# Side-chain edits in an antibody against a shikimate dehydrogenase family protein

A lysine on a surface loop placed a positive charge at one side of the binding site, which also took in a short helix bearing proline, valine and threonine, and a second loop carrying a phenylalanine. The target was a shikimate dehydrogenase family protein from Actinomycetes, and the binder was an antibody Fv.

Target sequence: MTGPDISGTTRLYAVLGDPVAQVRAPGLLNPLFARLGTDAVVVPVHVRPDGLAEVVRGLMRAGNVDGLLVTVPHKAAVCALVDELGPTAAVTGTANAVRRRVDGRLYAENFDGLGFVRGQQAADETE

Starting design: VH: EVQLVQSGAEVKKPGSSVKVSCKASGYTLSLSDISWVRQAPGQGLEWMGVIDPEEGITNYAQKFQGRVTITADESTSTAYMELSSLRSEDTAVYYCARIELHFSLSLSYWGQGTLVTVSS VL: NFMLTQPHSVSESPGKTVTISCTRSSGSISSYGVQWYQQRPGSAPTTVIYENSKRPSGVPDRFSGSIDSSSNSASLTISGLKTEDEADYYCQSYDSSAKRLVFGGGTKLTVL

Structure prediction before any mutation:
Amino acid sequence: MTGPDISGTTRLYAVLGDPVAQVRAPGLLNPLFARLGTDAVVVPVHVRPDGLAEVVRGLMRAGNVDGLLVTVPHKAAVCALVDELGPTAAVTGTANAVRRRVDGRLYAENFDGLGFVRGQQAADETE
Amino acid sequence: EVQLVQSGAEVKKPGSSVKVSCKASGYTLSLSDISWVRQAPGQGLEWMGVIDPEEGITNYAQKFQGRVTITADESTSTAYMELSSLRSEDTAVYYCARIELHFSLSLSYWGQGTLVTVSS
Amino acid sequence: NFMLTQPHSVSESPGKTVTISCTRSSGSISSYGVQWYQQRPGSAPTTVIYENSKRPSGVPDRFSGSIDSSSNSASLTISGLKTEDEADYYCQSYDSSAKRLVFGGGTKLTVL
């Protein structure tokens, strides 16, 4: 067994960074999704600063992309690309996650990996 | 286990600067966002500002804007707070604390505090 | 910009219950989560309540928190008071217009 089973029903999460070879989120979250029986995968996406806006907008328009994780050097710039900031992102000026709200508006905030997964599962259940 | 360990007490003259350190102790954890809070003798808690250590992005309370500089060194897991143009009313215990990422601005893992005394 | 107002001091006997109020001067207390910190003399603050009513691990269930939209306030309630509960207590919330954390003025709890 060498990786997650991916199908057309799998929910996608992208971790955006520059570079991304070193990011730990896929190695932490993908086993967690498997253990919880969640049909989702986190993939690293290498984005340079001058492409960030186009990638964020494009990925968040995709119907099977449920969210983005954001790391260095994009944590500040992503705050300007969303419609709302959560309280932590507003006070710090940085965010590590982007979600789509039910009305389609983009929301950015800071979570640890477990908090991000739990927040997404709760939102899915209440919609 | 994560602890925040601050530098020792300092005595400063008016008009000088102080730089307080705040080191995360334990194995190599990245600092989350770090806030600085001060407490004058017999007084309450006063928020000074916050830093995202990965990006180096800061937000300062307006009262300290222009006098405070908060920095971080990811390689040593250490945050710093520098306060310039010190006055006697800056005499306080200075704390660092982590903002809990998923607790909506709760401050946890407070450092032990650093007394800064400003006197002639 | 808003202030959080707490009573300067409260006192009560061991075994009894005390409630410490935290009133927000403008805007709604419900807008952002309210935290409560305990500070014993000579020590750094520690969290006893976060997000209005949640307890961190290790905090006894005799500590509880609530908010009341009609009085625009938060409350920390400590039941079964013990002498070790003698401390200063601070509420804290977030001011979105100023993008800053706001602390209440603090309440000295004396256990007689």

All structures were computed, as was whether each change raised or lowered binding, and none of this was checked by experiment. The prefixes H: and L: mark the antibody's heavy and light chains, and unprefixed residues belong to the target. Numbering runs sequentially along each chain. Each mutant was made from and compared with the current lead, initially the starting design.

Mutant 1. Changing H:Asp33 to His greatly improved predicted binding. In CDR-H1, the aspartate had rested against Thr92 of the helix, while histidine kept that contact and also reached Asn110. The larger, mostly neutral ring probably filled the space by these uncharged residues better than a short carboxylate. This mutant became the current lead.

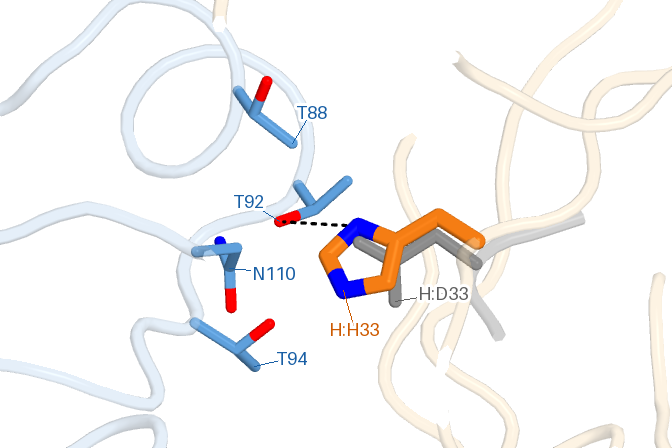
H:Asp33 to His, with the old side chain in gray, the new one in orange, and the target's Thr88, Thr92, Thr94 and Asn110 in blue. Throughout, dashed lines are the polar contacts of just the one model drawn; the text follows the consensus of the predictions, so the two can differ.

Mutant 2. With H:Glu100 to Val and H:Ser104 to Gly, predicted binding was essentially unchanged. Valine lost the glutamate's faint contact with Thr88, while glycine grazed that residue from a position that had made no lasting contact. Both CDR-H3 positions appeared peripheral, and neither edit was kept.

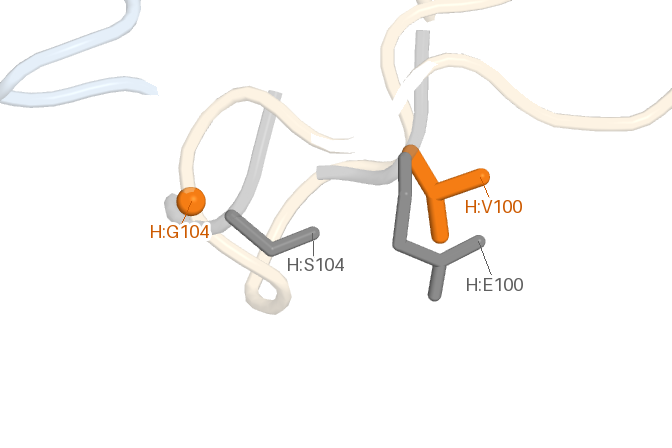
H:Glu100 to Val and H:Ser104 to Gly, with no target residue near enough to be drawn.

Mutant 3. The pair H:Ile57 to Val and L:Lys99 to Arg scored above the current lead. In CDR-H2, valine lay against Thr94 as isoleucine had. In CDR-L3, lysine had only brushed Ala90 and Val91, whereas arginine hydrogen-bonded to the backbone of Ala90. Its guanidinium group suits backbone carbonyls, which might explain the gain, although neither edit was tested alone. Both were carried forward.

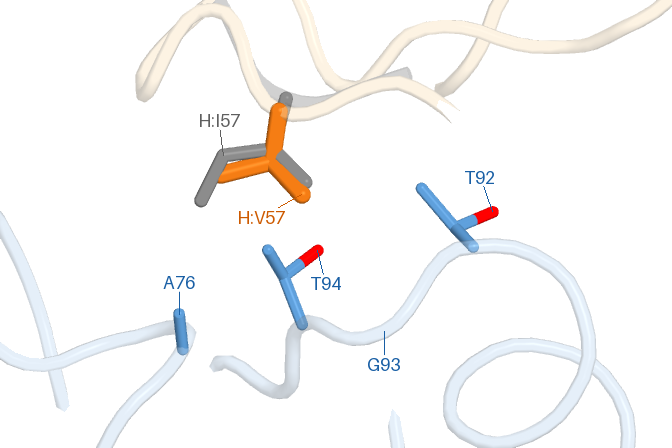
H:Ile57 to Val beside the target's Ala76, Thr92, Gly93 and Thr94.

Mutant 4. Combining H:His102 to Gly with H:Leu105 to Ala left the ranking about level. In CDR-H3, glycine exchanged the histidine's contact with Phe111 for a hydrogen bond between its own backbone and that of Asn110. Leucine had covered Pro87, Thr88 and Val91, but alanine reached only Pro87, and H:Ile99 now met Thr88. A gain and a loss may have cancelled, and the edits were set aside.

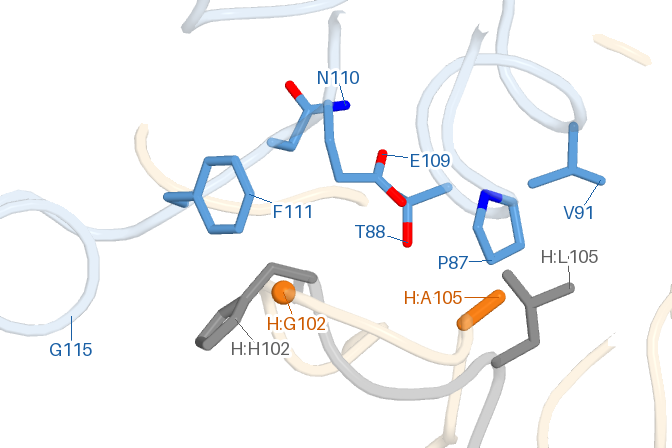
H:His102 to Gly and H:Leu105 to Ala near the target's Pro87, Thr88, Val91, Asn110 and Phe111.

Mutant 5. H:Asp52 to Gln together with H:Val57 to Tyr ranked far lower. The CDR-H2 aspartate had formed a salt bridge with Lys75, the loop lysine, and a hydrogen bond to Thr94. Neutral glutamine merely leaned on Thr94. Tyrosine spread beyond Thr94 to Ala76, Thr92 and Gly93, and the antibody shifted, gaining some contacts but losing the hydrogen bonds from H:His33 to Thr92 and from H:Glu54 to Thr71. Lost charge, added bulk or both could have been responsible, and the current lead stood.

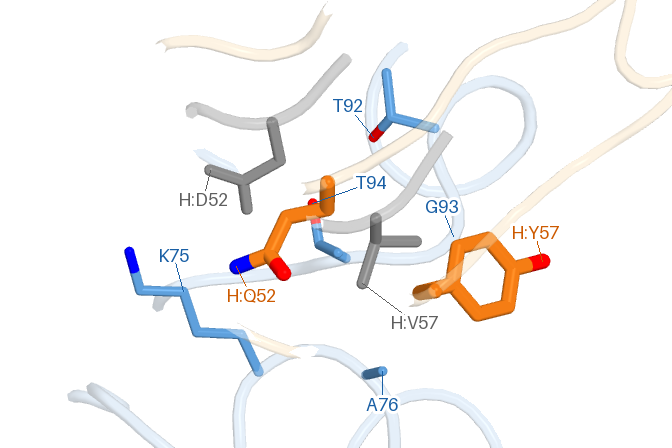
H:Asp52 to Gln and H:Val57 to Tyr with the target's Lys75, Ala76, Thr92, Gly93 and Thr94.

Mutant 6. When H:His102 to Gly was paired with L:Tyr94 to Phe, predicted binding improved. Glycine again gave up Phe111 for the backbone hydrogen bond with Asn110. In CDR-L3, tyrosine had contacted Val91, and phenylalanine covered Ala90 as well, a nonpolar patch that plausibly suited a ring without a hydroxyl. The gain could not be assigned to either edit alone, and both entered the current lead.

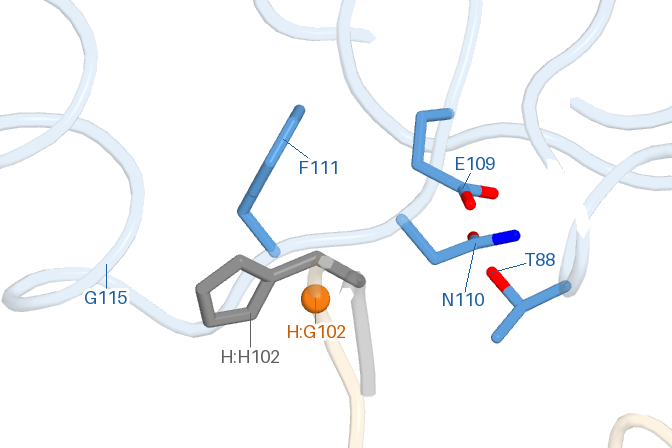
H:His102 to Gly near the target's Glu109, Asn110 and Phe111.

Mutant 7. H:Thr58 to Leu with H:Gly102 to Tyr scored far below the current lead. The CDR-H2 threonine had only skimmed Thr92, and leucine made no stable contact. Tyrosine reached Gly115, Arg118 and Gly119, but the backbone bond with Asn110 disappeared, as did the bond from H:His33 to Thr92. The new packing seemed a poor exchange for these hydrogen bonds, and both edits were dropped.

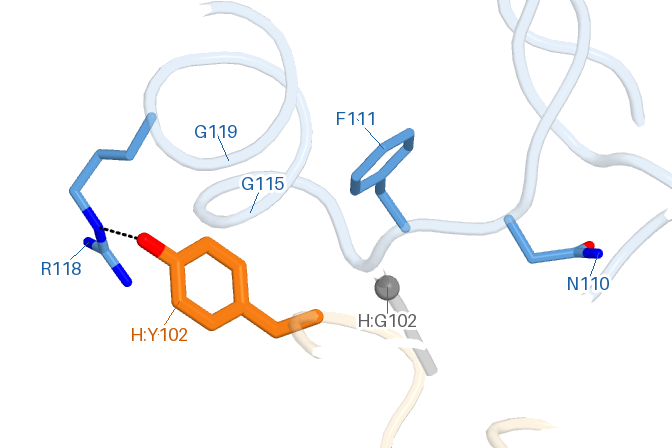
H:Gly102 to Tyr with the target's Asn110, Phe111, Gly115, Arg118 and Gly119.

Mutant 8. After H:Asp52 to Leu and H:Val57 to Leu, predicted binding was sharply reduced. Both original residues had touched Thr94, but the mutant could not be placed reliably on the target, so its contacts were unknown. Leucine can supply neither the aspartate's salt bridge to Lys75 nor its hydrogen bond to Thr94, which offered a likely explanation. Neither edit was retained.

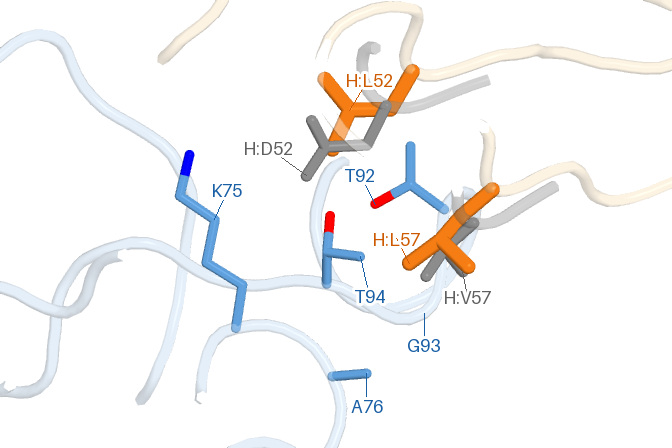
H:Asp52 to Leu and H:Val57 to Leu, shown with the target's Lys75, Ala76, Thr92 and Thr94.

Mutant 9. The combination of H:His33 to Asn and H:Gly102 to Ser ranked lower. Asparagine still touched Thr92 but lacked the histidine's hydrogen bond to it, and serine bonded to Asp112 in place of the Asn110 backbone. Elsewhere H:Glu55 gained contact with Thr94, while H:Leu101 left Asn110 and L:Arg99 lost a bond to the Val91 backbone. Either edit might have loosened the fit, and the current lead was unaltered.

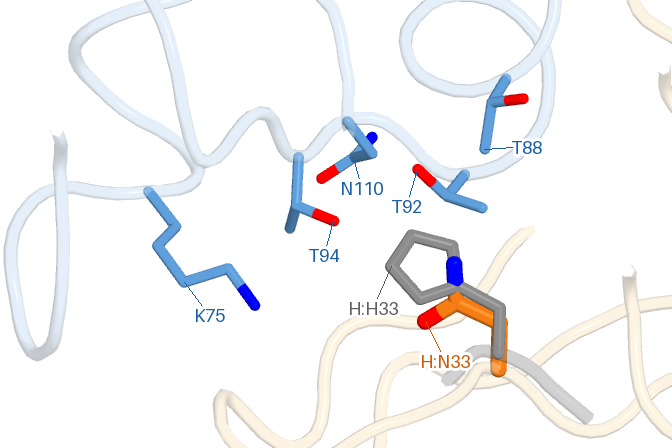
H:His33 to Asn among the target's Lys75, Thr88, Thr92, Thr94 and Asn110.

Mutant 10. Editing H:Glu55 to Tyr and H:Val57 to Gln reduced predicted binding. The CDR-H2 glutamate had lain along Val72, Pro73 and Lys75, hydrogen-bonding to the backbone of His74 and Lys75. Tyrosine touched Pro73, Lys75, Ala76 and Thr94 but bonded only to the Pro73 backbone, while glutamine preserved the valine's contact with Thr94. A carboxylate probably matched this loop's backbone amides better than a phenol did. The pair was discarded.

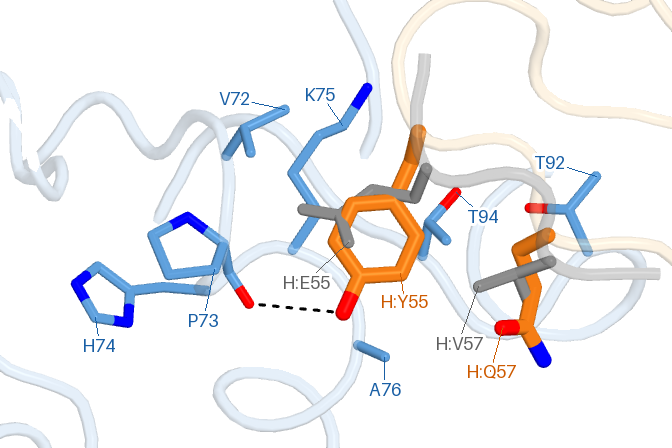
H:Glu55 to Tyr and H:Val57 to Gln beside the target's Val72 to Ala76 stretch and Thr94.

Mutant 11. H:Leu101 to Met plus H:Phe103 to Leu scored about level with the current lead. Methionine sat against Asn110 and Phe111 as leucine had, consistent with their similar size and nonpolar character. Further along CDR-H3, the new leucine lost the ring's contact with Phe111 and only grazed Pro87 and Tyr107. That aromatic contact seemed dispensable in this pairing, but the edits were not adopted.

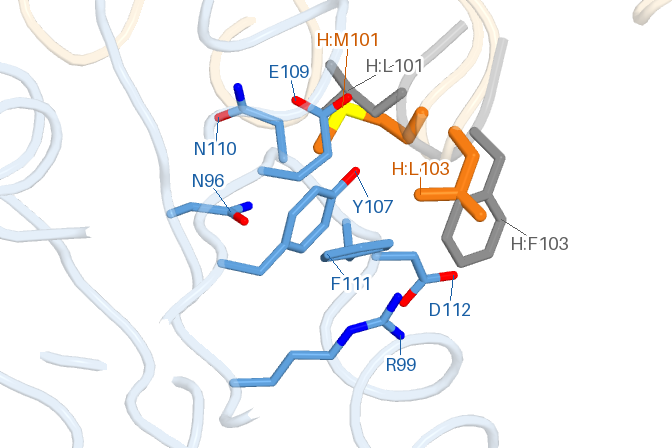
H:Leu101 to Met and H:Phe103 to Leu near the target's Tyr107, Asn110 and Phe111.

Mutant 12. With H:Asp52 to Thr and H:Glu54 to Leu, the design ranked far lower. Threonine preserved the packing and hydrogen bond at Thr94, but both salt bridges to Lys75 were gone. Leucine also lost the glutamate's bond to Thr71 and scarcely reached Val72. H:Glu55 let go of Val72 and the His74 backbone, and H:His33 lost its bond to Thr92. Holding Thr94 was apparently not enough without the acids around Lys75, and the current lead remained.

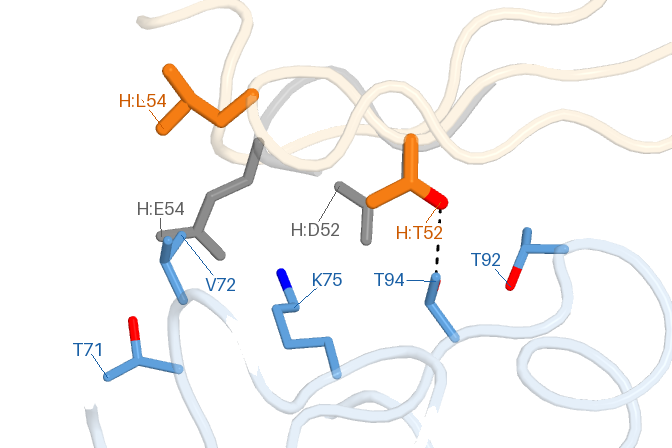
H:Asp52 to Thr and H:Glu54 to Leu with the target's Thr71, Val72, Lys75 and Thr94.

Mutant 13. H:Val57 to Lys and L:Arg99 to Lys left predicted binding about the same. The heavy-chain lysine kept Thr94 and added Gly93, while the light-chain lysine only brushed Ala90 and Val91, losing the arginine's bonds to their backbone. Either the effects offset each other or those bonds mattered less than mutant 3 had suggested. Valine and arginine stayed.

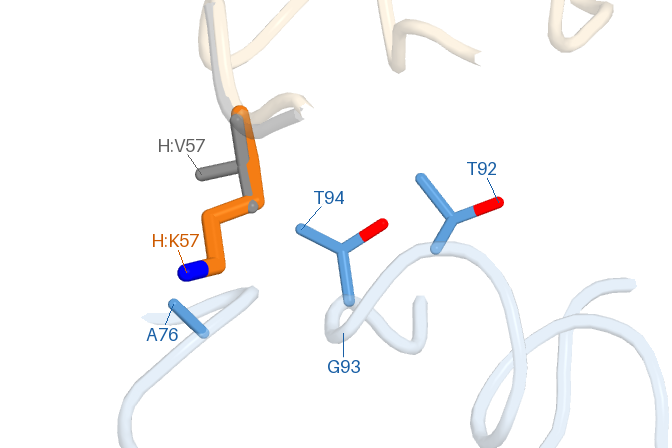
H:Val57 to Lys beside the target's Ala76, Thr92, Gly93 and Thr94.

Mutant 14. The single edit H:Gly102 to Leu scored below the current lead. The backbone bond with Asn110 gave way to a glancing contact with Gly115. Glycine, being flexible and lacking a side chain, probably allowed the two backbones to approach closely, and it was retained.

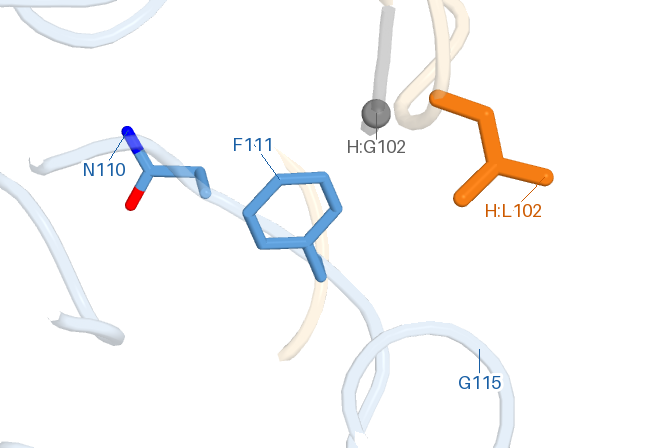
H:Gly102 to Leu near the target's Asn110, Phe111 and Gly115.

Mutant 15. Pairing H:Asp52 to Leu with H:Leu105 to Phe greatly reduced predicted binding. The aspartate had engaged Lys75 and Thr94, and H:Leu105 had rested on Pro87 and Thr88, but no dependable arrangement emerged for the mutant. The resemblance to mutant 8 pointed to the missing aspartate, leaving the phenylalanine's effect unresolved. Neither edit went forward.

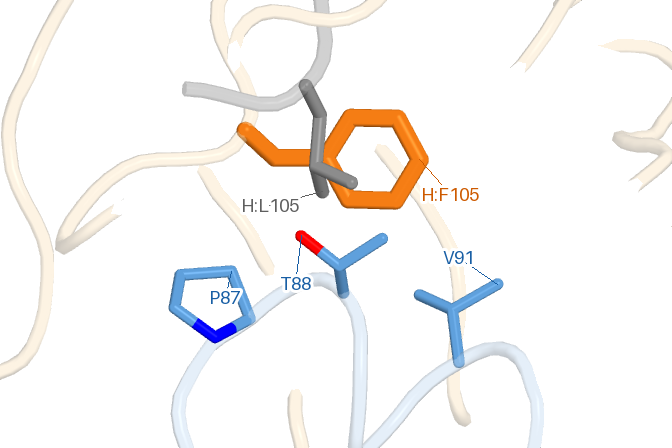
H:Leu105 to Phe, shown with the target's Pro87, Thr88 and Val91.

Mutant 16. H:His33 to Ser combined with H:Glu55 to Tyr ranked much lower. Serine hardly reached Thr92, which histidine had both pressed against and bonded to. Tyrosine kept Val72 and Pro73 but again traded the backbone bonds at His74 and Lys75 for one at Pro73. The drop exceeded that of mutant 10, suggesting an added cost from the small serine, and both edits were rejected.

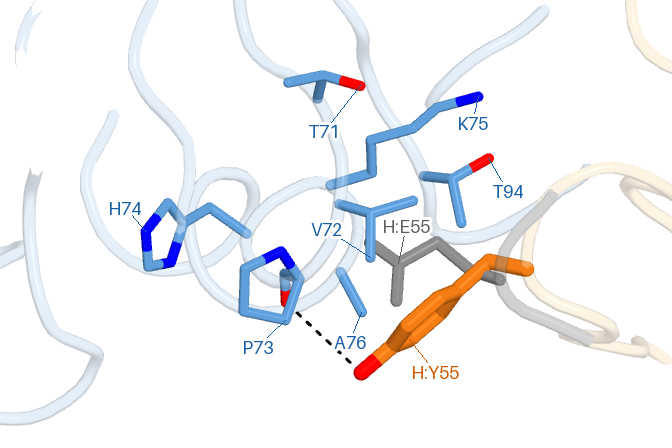
H:Glu55 to Tyr beside the target's Val72, Pro73, His74 and Lys75.

Mutant 17. With H:Gly102 to Tyr and L:Tyr32 to Val, predicted binding was reduced. The new tyrosine lay against Asn110, Phe111 and Asp112 and bonded to Asn96 and the Phe111 backbone, but lacked glycine's bond with Asn110. In CDR-L1, valine scarcely met Pro87, where the ring had rested. L:Ser96 picked up Pro87, H:His33 switched its bond from Thr92 to Thr94, and H:Trp47 and H:Val50 lost Val91 and Thr92, respectively. The new contacts seemed to come at the expense of the hold on the helix, and the edits were not kept.

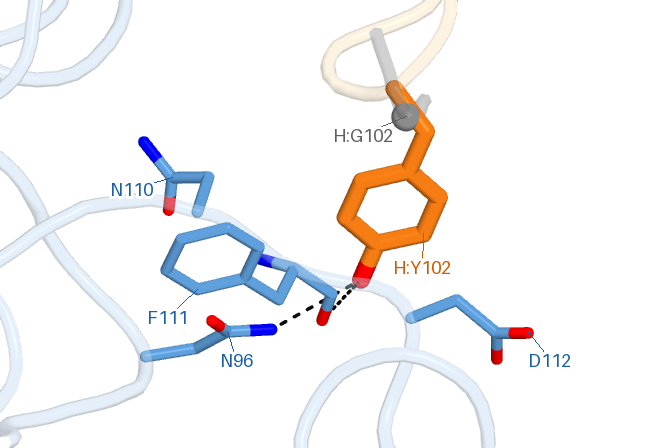
H:Gly102 to Tyr with the target's Asn96, Asn110, Phe111 and Asp112, the previous antibody overlaid on the new pose.

The best design overall was mutant 6, which ranked far higher than the start and had a confidently predicted interface. It carried H:Asp33 to His, H:Ile57 to Val, H:His102 to Gly, L:Tyr94 to Phe and L:Lys99 to Arg.

Final design: VH: EVQLVQSGAEVKKPGSSVKVSCKASGYTLSLSHISWVRQAPGQGLEWMGVIDPEEGVTNYAQKFQGRVTITADESTSTAYMELSSLRSEDTAVYYCARIELGFSLSLSYWGQGTLVTVSS VL: NFMLTQPHSVSESPGKTVTISCTRSSGSISSYGVQWYQQRPGSAPTTVIYENSKRPSGVPDRFSGSIDSSSNSASLTISGLKTEDEADYYCQSFDSSARRLVFGGGTKLTVL

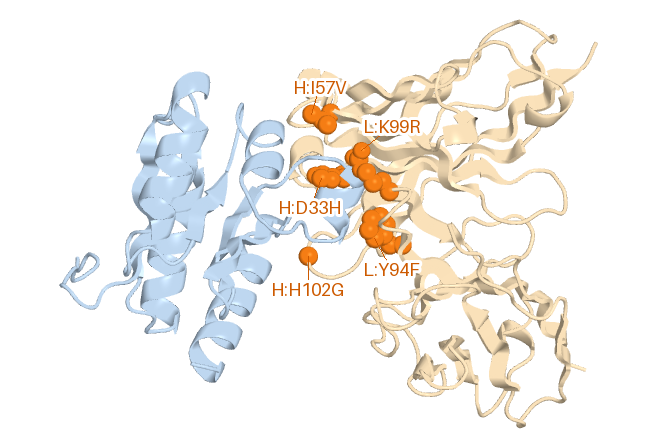
The final complex, with the target in pale blue, the antibody in pale orange and the side chains that differ from the start as orange spheres.

The predictions favored an acidic CDR-H2 around Lys75, with H:Asp52 and H:Glu54 forming salt bridges and H:Glu55 bonding to the loop backbone. They also favored histidine at H:33, large enough to pack against Thr92 and able to bond to it, and glycine at H:102 against the Asn110 backbone. In the best design, nonpolar and aromatic side chains (H:Trp47, H:Val50, H:Leu105, L:Tyr32 and L:Phe94) covered the helix, and L:Arg99 bonded to its backbone. H:100, H:101, H:103 and H:104 appeared tolerant of the edits tried.

The predictions disfavored mutants that removed the CDR-H2 acids, although each such loss came with a second edit. Smaller residues at H:33 and replacements for glycine at H:102 also fared poorly. Bulky side chains often touched more of the target, yet those designs ranked lower when salt bridges or backbone hydrogen bonds were lost in exchange.